# Mutating a minibinder against a Streptomyces DUF2283 domain-containing protein

Target sequence: MSPLRYELVFSDDTGTTEDVVVVERTPLTGSGGHPVYADPTGIIRAEISDRDEVRILATGAHQEVSRQVRARALPDPEPEDPSSAAA

Starting binder sequence: PPPPFNALRDFEEFLERYYPYMTPEMRAAAEELREKLKKHGDAVSEITFRYIMRNMLAMIIAALNQ

This is the structural model for those sequences.
Amino acid sequence: MSPLRYELVFSDDTGTTEDVVVVERTPLTGSGGHPVYADPTGIIRAEISDRDEVRILATGAHQEVSRQVRARALPDPEPEDPSSAAA
Amino acid sequence: PPPPFNALRDFEEFLERYYPYMTPEMRAAAEELREKLKKHGDAVSEITFRYIMRNMLAMIIAALNQ
């Protein structure tokens, strides 16, 4: 069961500075058979396995094994109906 | 003092240096990224941008090694 969103945590070469990019599941599947996630701009795209393993898709279907990016699943929104406003 | 980080500027310098060594497929991907950076370049952090450039350079090196 794939999360709707991940945080991708990028580290610099020294490991002292991190940056976080939120990505959302797209309807696409990568060459490894796992969902493709993308940030709102489409610049960051990644295939993320069910073990949270990340493969950054640079500008297309190209792939690289990555040691300096990690994925953390975000909680899915509750799938409850918002129409119960009386409660 | 050097100017602040600018993803589009740095990417254009990368292209000037490495474009002759790119395959046609890499060149097409690079043009697509250039267009995205024109629209959204200020949304990309330096750390994330450097990661993307390392990925592209690795593809170029792999193509040269055949």

Every structure and binding outcome here is a computer prediction, not a measurement.

## Variant 1: H40Y + I52V

The binder's H40, on helix 2, rests against target T41, and its I52, on helix 3, meets target I44. With tyrosine and valine in their places, the variant ranks about the same, so the starting sequence remains the working design.

The tyrosine keeps the T41 contact, while the shorter valine only grazes target I43, I44 and A58. Nearby, binder Y51 gains hydrogen bonds to target Q68 and the S11 backbone, with no net benefit.

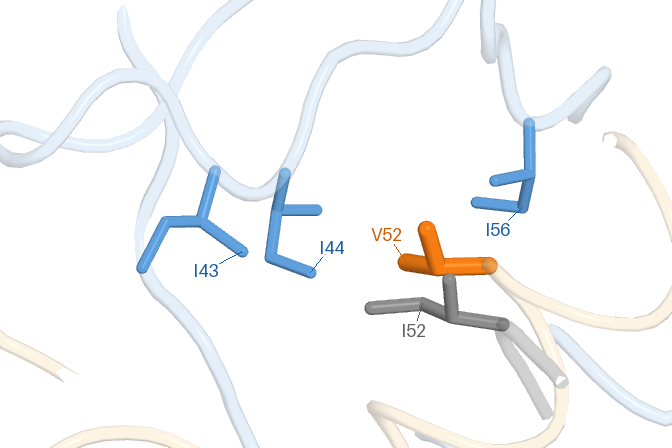
I52V beside target I43, I44 and I56, with the old side chain gray, the new one orange and target residues blue. Dashes in these pictures mark polar contacts in a single prediction; the text follows the consensus of the predictions, so the two can differ.

## Variant 2: T48P

Binder T48, near the start of helix 3, touches target F10 and I44 and hydrogen-bonds to target D19. With proline here, the modelled interaction gets stronger, and T48P enters the working design.

Proline gives up the hydrogen bond and sits against target F10, D19 and V21. This largely hydrophobic patch probably prefers a nonpolar side chain, and a helix usually tolerates proline in its first turn.

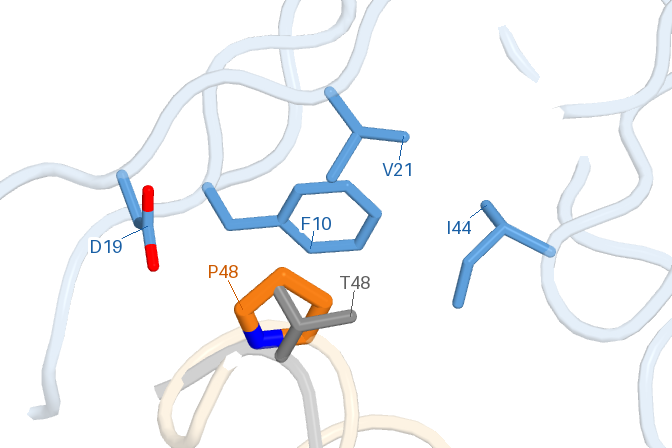
T48P among target F10, D19, V21 and I44.

## Variant 3: E46R + P48A

Binder E46 has no stable partner on the target, whereas P48 lies against target F10, D19 and V21. Mutating both leaves the ranking essentially unchanged, and neither mutation is kept.

The arginine just brushes target D19, and the alanine contacts target F10 and I44. This suggests that the proline ring itself is not essential.

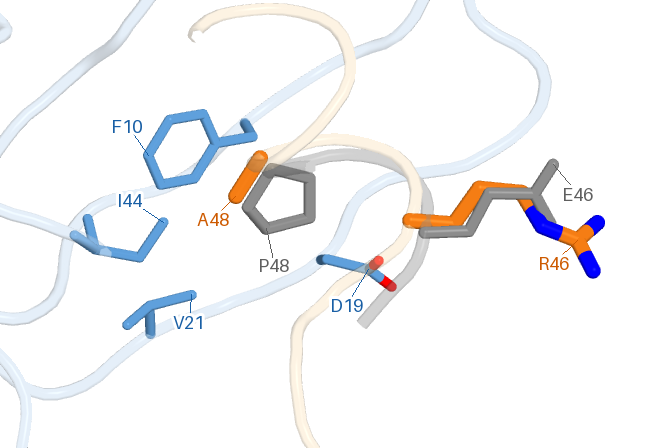
P48A and E46R, with target F10, D19, V21 and I44.

## Variant 4: E46L

The same unengaged binder glutamate now becomes a hydrophobic leucine. This is expected neither to help nor to hurt, so E46 stays. Leucine also finds no lasting contact, which probably explains why the chemistry here matters so little.

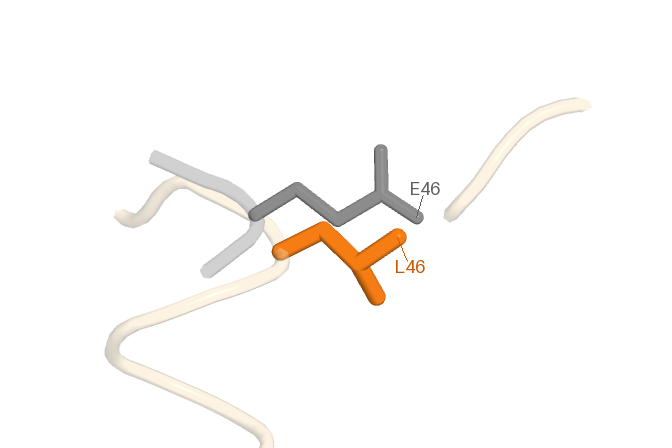
E46L, with no target residue close enough to draw.

## Variant 5: H40Y

Binder H40, which leans on target T41, becomes tyrosine, this time alone. The variant ranks level with the working design and is set aside. Tyrosine meets the same threonine, so either ring seems adequate.

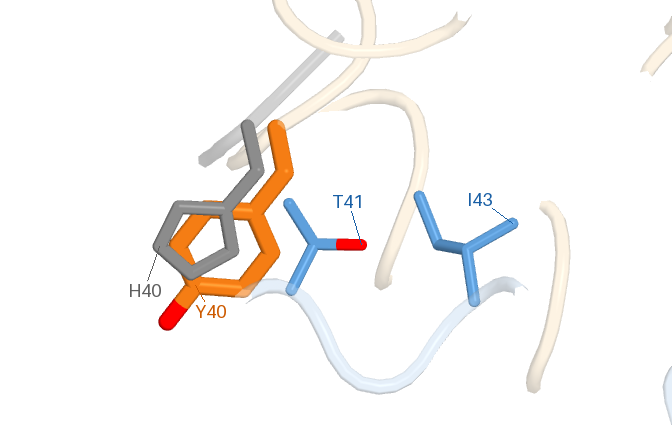
H40Y next to target T41 and I43.

## Variant 6: I52E + N55S

In the working design, I52 contacts target I44 and A58, and N55, a turn further along helix 3, contacts target Q63. With glutamate and serine, the modelled interaction gets weaker, and the pair is dropped.

The glutamate retains A58 but loses I44, while the serine stays against Q63 and hydrogen-bonds to it through its own backbone. Binder S45 also loses its hydrogen bond to target D19. A charge among hydrophobic side chains is a plausible cause, though this variant alone cannot separate the mutations.

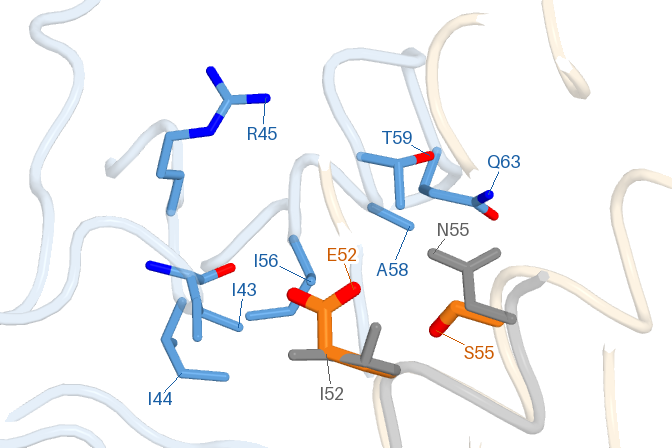
I52E and N55S, with target residues including I44, A58 and Q63.

## Variant 7: R50K + A58E

On the binder's helix 3, R50 forms a salt bridge with target D13, and the binder's own A58 lightly touches target E64. The ranking hardly moves, and the working design stays as it is.

Neither new side chain holds a steady contact. The salt bridge appears dispensable, perhaps because water competes well for its charges.

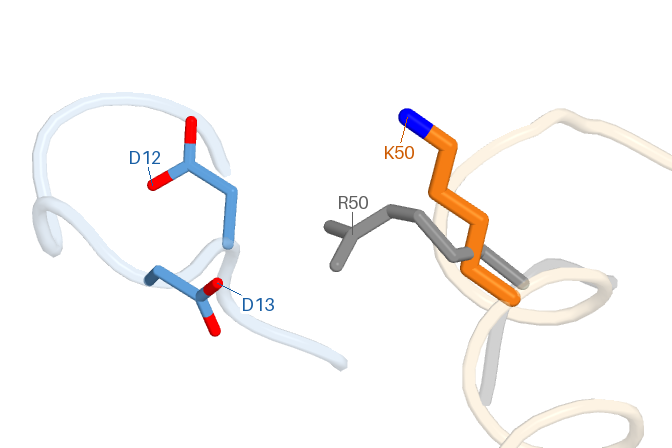
R50K near target D12 and D13.

## Variant 8: I47Y + R50K

Binder I47 nestles among target F10, S11, D12, T17 and D19, while binder R50 pairs with target D13. Replacing them with tyrosine and lysine is expected to hurt, so both originals remain.

The salt bridge disappears again. The tyrosine keeps isoleucine's neighbors, adds target E18 and makes a backbone hydrogen bond to target D19. Since R50K is tolerated in variant 7, suspicion falls on the bulky ring, although the contacts do not explain the loss.

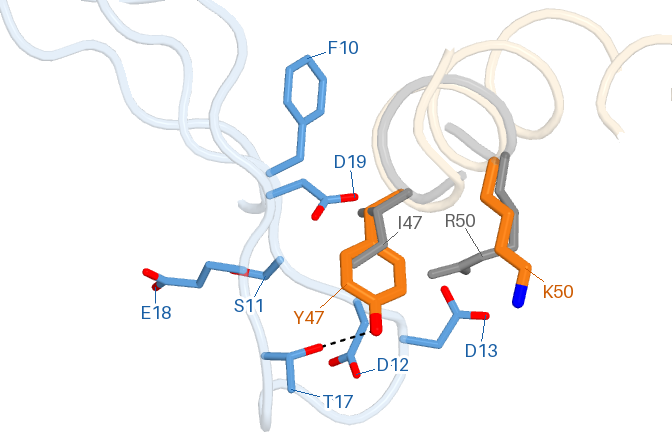
I47Y and R50K, with target F10 to D13 and T17 to D19.

## Variant 9: P48V

Valine replaces the binder proline that sits against target F10, D19 and V21. The modelled interaction is much the same, and proline stays.

Valine touches target F10, D19 and I44. It resembles the original threonine in shape but has no hydroxyl, which supports the idea that this site prefers a small nonpolar residue.

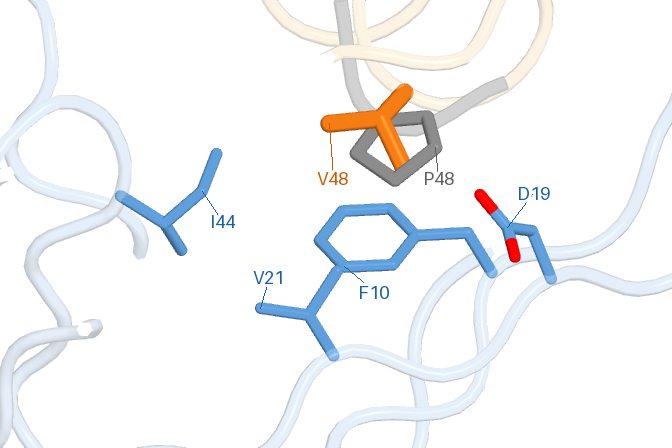
P48V among target F10, D19, V21 and I44.

## Variant 10: K36R

Binder K36, on helix 2, lies along target G42 and I43, hydrogen-bonds to the G42 backbone and sits near the like-charged target R45. Arginine makes no real difference to the ranking and is not adopted.

It covers the same loop residues and moves the hydrogen bond to the backbone of target T41, apparently an even trade.

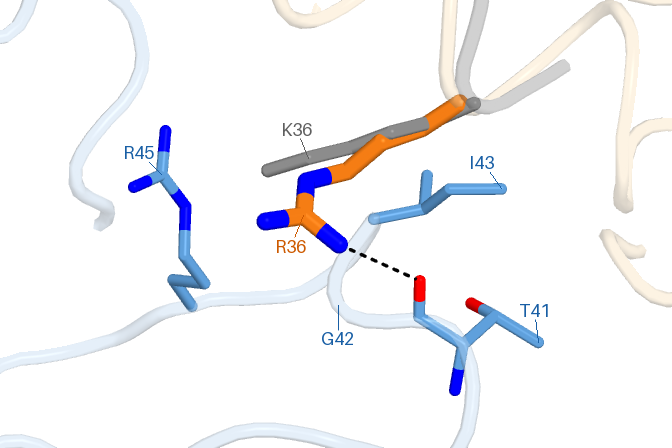
K36R beside target T41, G42, I43 and R45.

## Variant 11: I52V + N55S

Binder I52, against target I44 and A58, becomes valine, and binder N55, against target Q63, becomes serine. The modelled interaction gets far stronger, and both mutations join the working design.

The serine now hydrogen-bonds to the backbone of target I56, and the valine lightly touches target I43, I44, I56, L57 and A58. Elsewhere, binder P48 reaches target I44, binder F49 meets target I43, and binder Y51 hydrogen-bonds to the target's S11 backbone.

The smaller side chains may let helix 3 settle closer. Credit belongs to the pair: I52V brings no gain in variant 1, and N55S ranks worse alongside glutamate in variant 6.

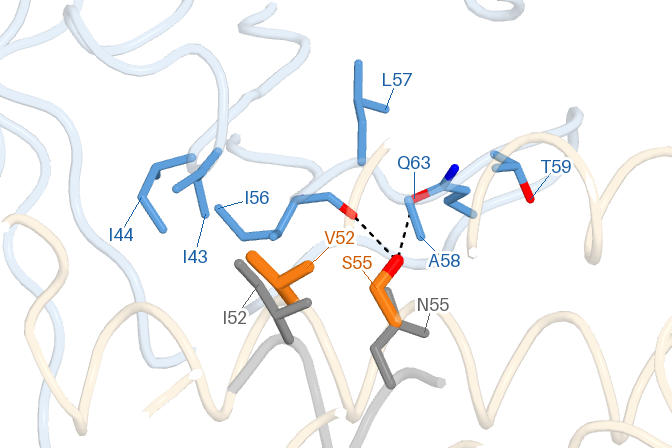
I52V and N55S, with target residues including I44, I56, A58 and Q63.

## Variant 12: M26Q + A43K

Both binder positions lie on helix 2, where M26 skims target T59 and A43 skims target T41. The variant ranks better and becomes the working design.

Glutamine remains at the fringe of T59, whereas lysine makes fuller contact with T41. Lysine's longer reach may explain the gain, but neither mutation is tested alone.

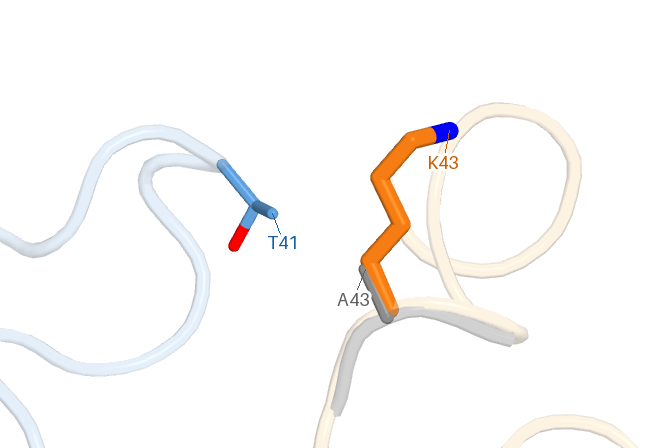
A43K next to target T41.

## Variant 13: A29L + F49R

Binder A29, on helix 2, sits against target T59, and binder F49, on helix 3, against target I43. With leucine and arginine, the design ranks far worse, and the pair is discarded.

The binder can no longer be placed reliably on the target, so there are no new contacts to interpret. Leucine may crowd a tight spot, arginine may disrupt hydrophobic packing, or both.

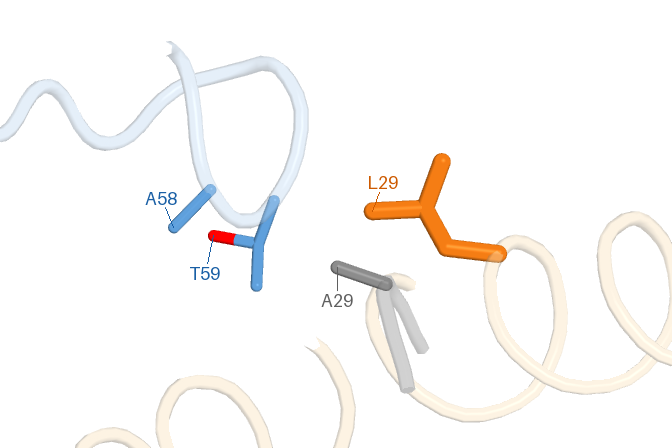
A29L, with target A58 and T59.

## Variant 14: Y51F

Binder Y51 lies among target F10, I56, Q68 and V69, hydrogen-bonding to Q68 and the target's S11 backbone. Removing its hydroxyl weakens the modelled interaction, so tyrosine stays.

Phenylalanine still meets F10, Q68 and V69, but loses the hydrogen bonds and the I56 contact. The hydroxyl probably helps anchor the ring.

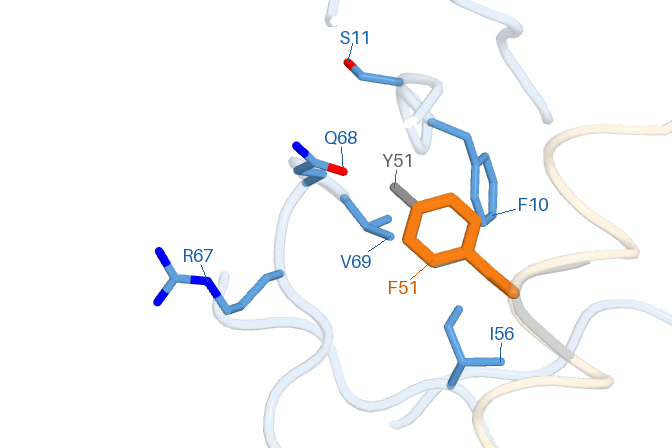
Y51F amid target residues including F10, S11, I56, Q68 and V69.

## Variant 15: V52T

Binder V52, in light contact with target I43, I44, I56, L57 and A58, becomes the similarly shaped threonine. The ranking holds steady, and valine is retained.

Threonine grazes the same residues. With serine at binder position 55, a small uncharged side chain seems to matter more here than a strictly nonpolar one.

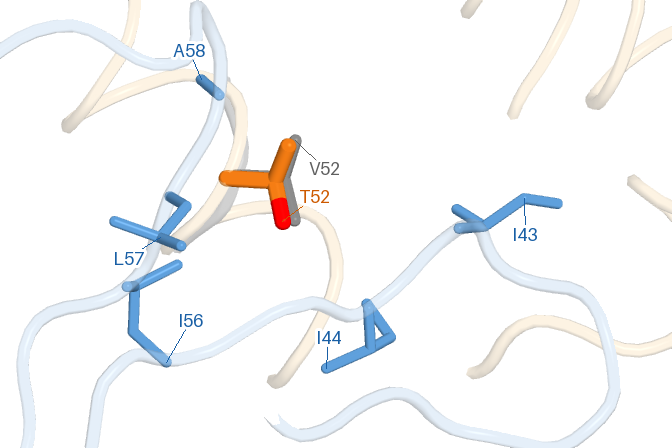
V52T facing target I43, I44, I56, L57 and A58.

## Variant 16: K36R

In the current working design, K36 still lies along target G42 and I43 and bonds to the G42 backbone. Arginine again ranks about the same and is left out. Its hydrogen bond shifts to the target's T41 backbone as before, suggesting that either long, basic side chain suits this loop.

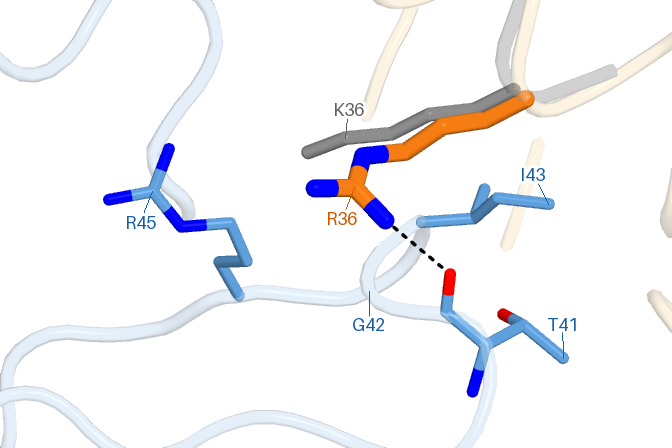
K36R, with target T41, G42, I43 and R45.

## Variant 17: M59E

Binder M59, late in helix 3, rests on the target loop residues A61, H62 and Q63. Glutamate here is expected to help, and it is carried forward.

It lies against target T59, A61 and Q63, and hydrogen-bonds to the T59 backbone and the side chains of T59 and Q63. This polar loop offers donors that a carboxylate can probably use much better than methionine can.

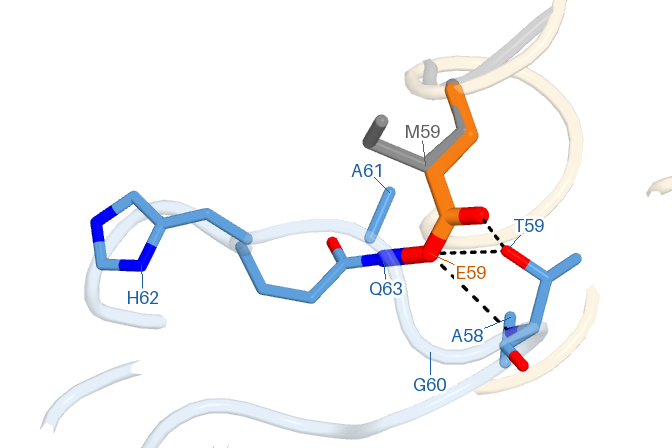
M59E beside the target stretch from A58 to Q63.

## Variant 18: S55L

Leucine replaces binder S55, which hydrogen-bonds to the backbone of target I56. The variant ranks worse, so serine remains.

Leucine contacts target I56 and A58, but its side chain cannot make that bond. Binder Y51 trades its bond to target S11 for one to target S66, and binder E59 loses touch with target A61. The extra bulk may nudge the helix out of position.

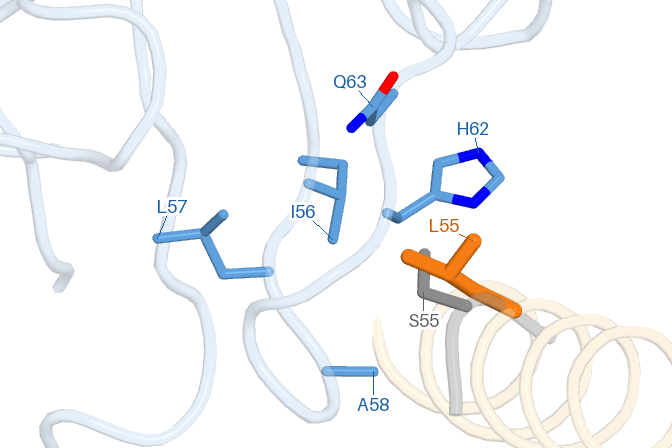
S55L near target I56, L57, A58, H62 and Q63.

## Variant 19: R54H

Binder R54, on helix 3, forms a salt bridge with target D13. With histidine, the modelled interaction is about as strong, and arginine is kept. Histidine makes no lasting target contact, so pairing with D13 again appears to add little.

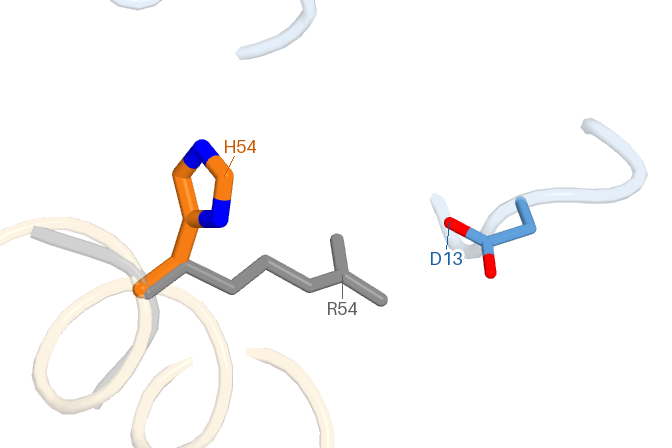
R54H near target D13.

## The final design and what the target wants

The best design carries M26Q + A43K + T48P + I52V + N55S + M59E. It ranks far better than the start, and its interface is predicted with confidence.

Final binder sequence: PPPPFNALRDFEEFLERYYPYMTPEQRAAAEELREKLKKHGDKVSEIPFRYVMRSMLAEIIAALNQ

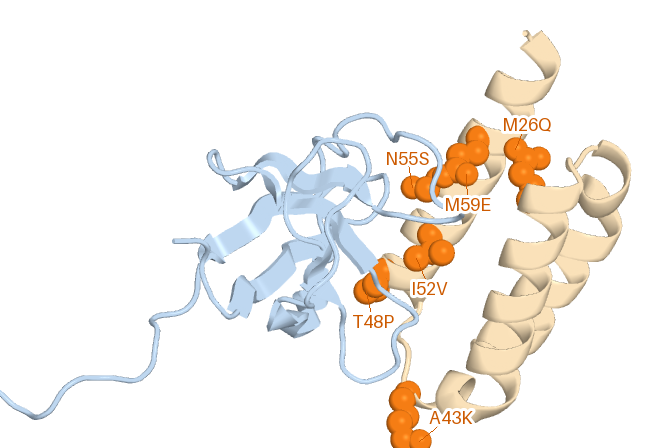
The final complex, with the target pale blue, the binder pale orange and side chains that differ from the start as orange spheres.

The predictions favor an interface carried mainly by the binder's helix 3. They prefer a small nonpolar residue at 48 against target F10, and tyrosine at 51 for both its ring and its hydroxyl. The largest predicted gain pairs a small uncharged residue at 52 with serine at 55, which reaches the target's I56 backbone. Glutamate at 59 suits the polar loop around target T59 and Q63. On helix 2, Q26 and K43 are favored as a pair.

Binder positions 36, 40, 46 and 54 tolerate the replacements tried. The predictions argue against glutamate at 52, leucine at 55, phenylalanine at 51 and probably tyrosine in place of isoleucine at 47. Most strongly, they disfavor enlarging the binder's A29 while putting a charge in place of its F49.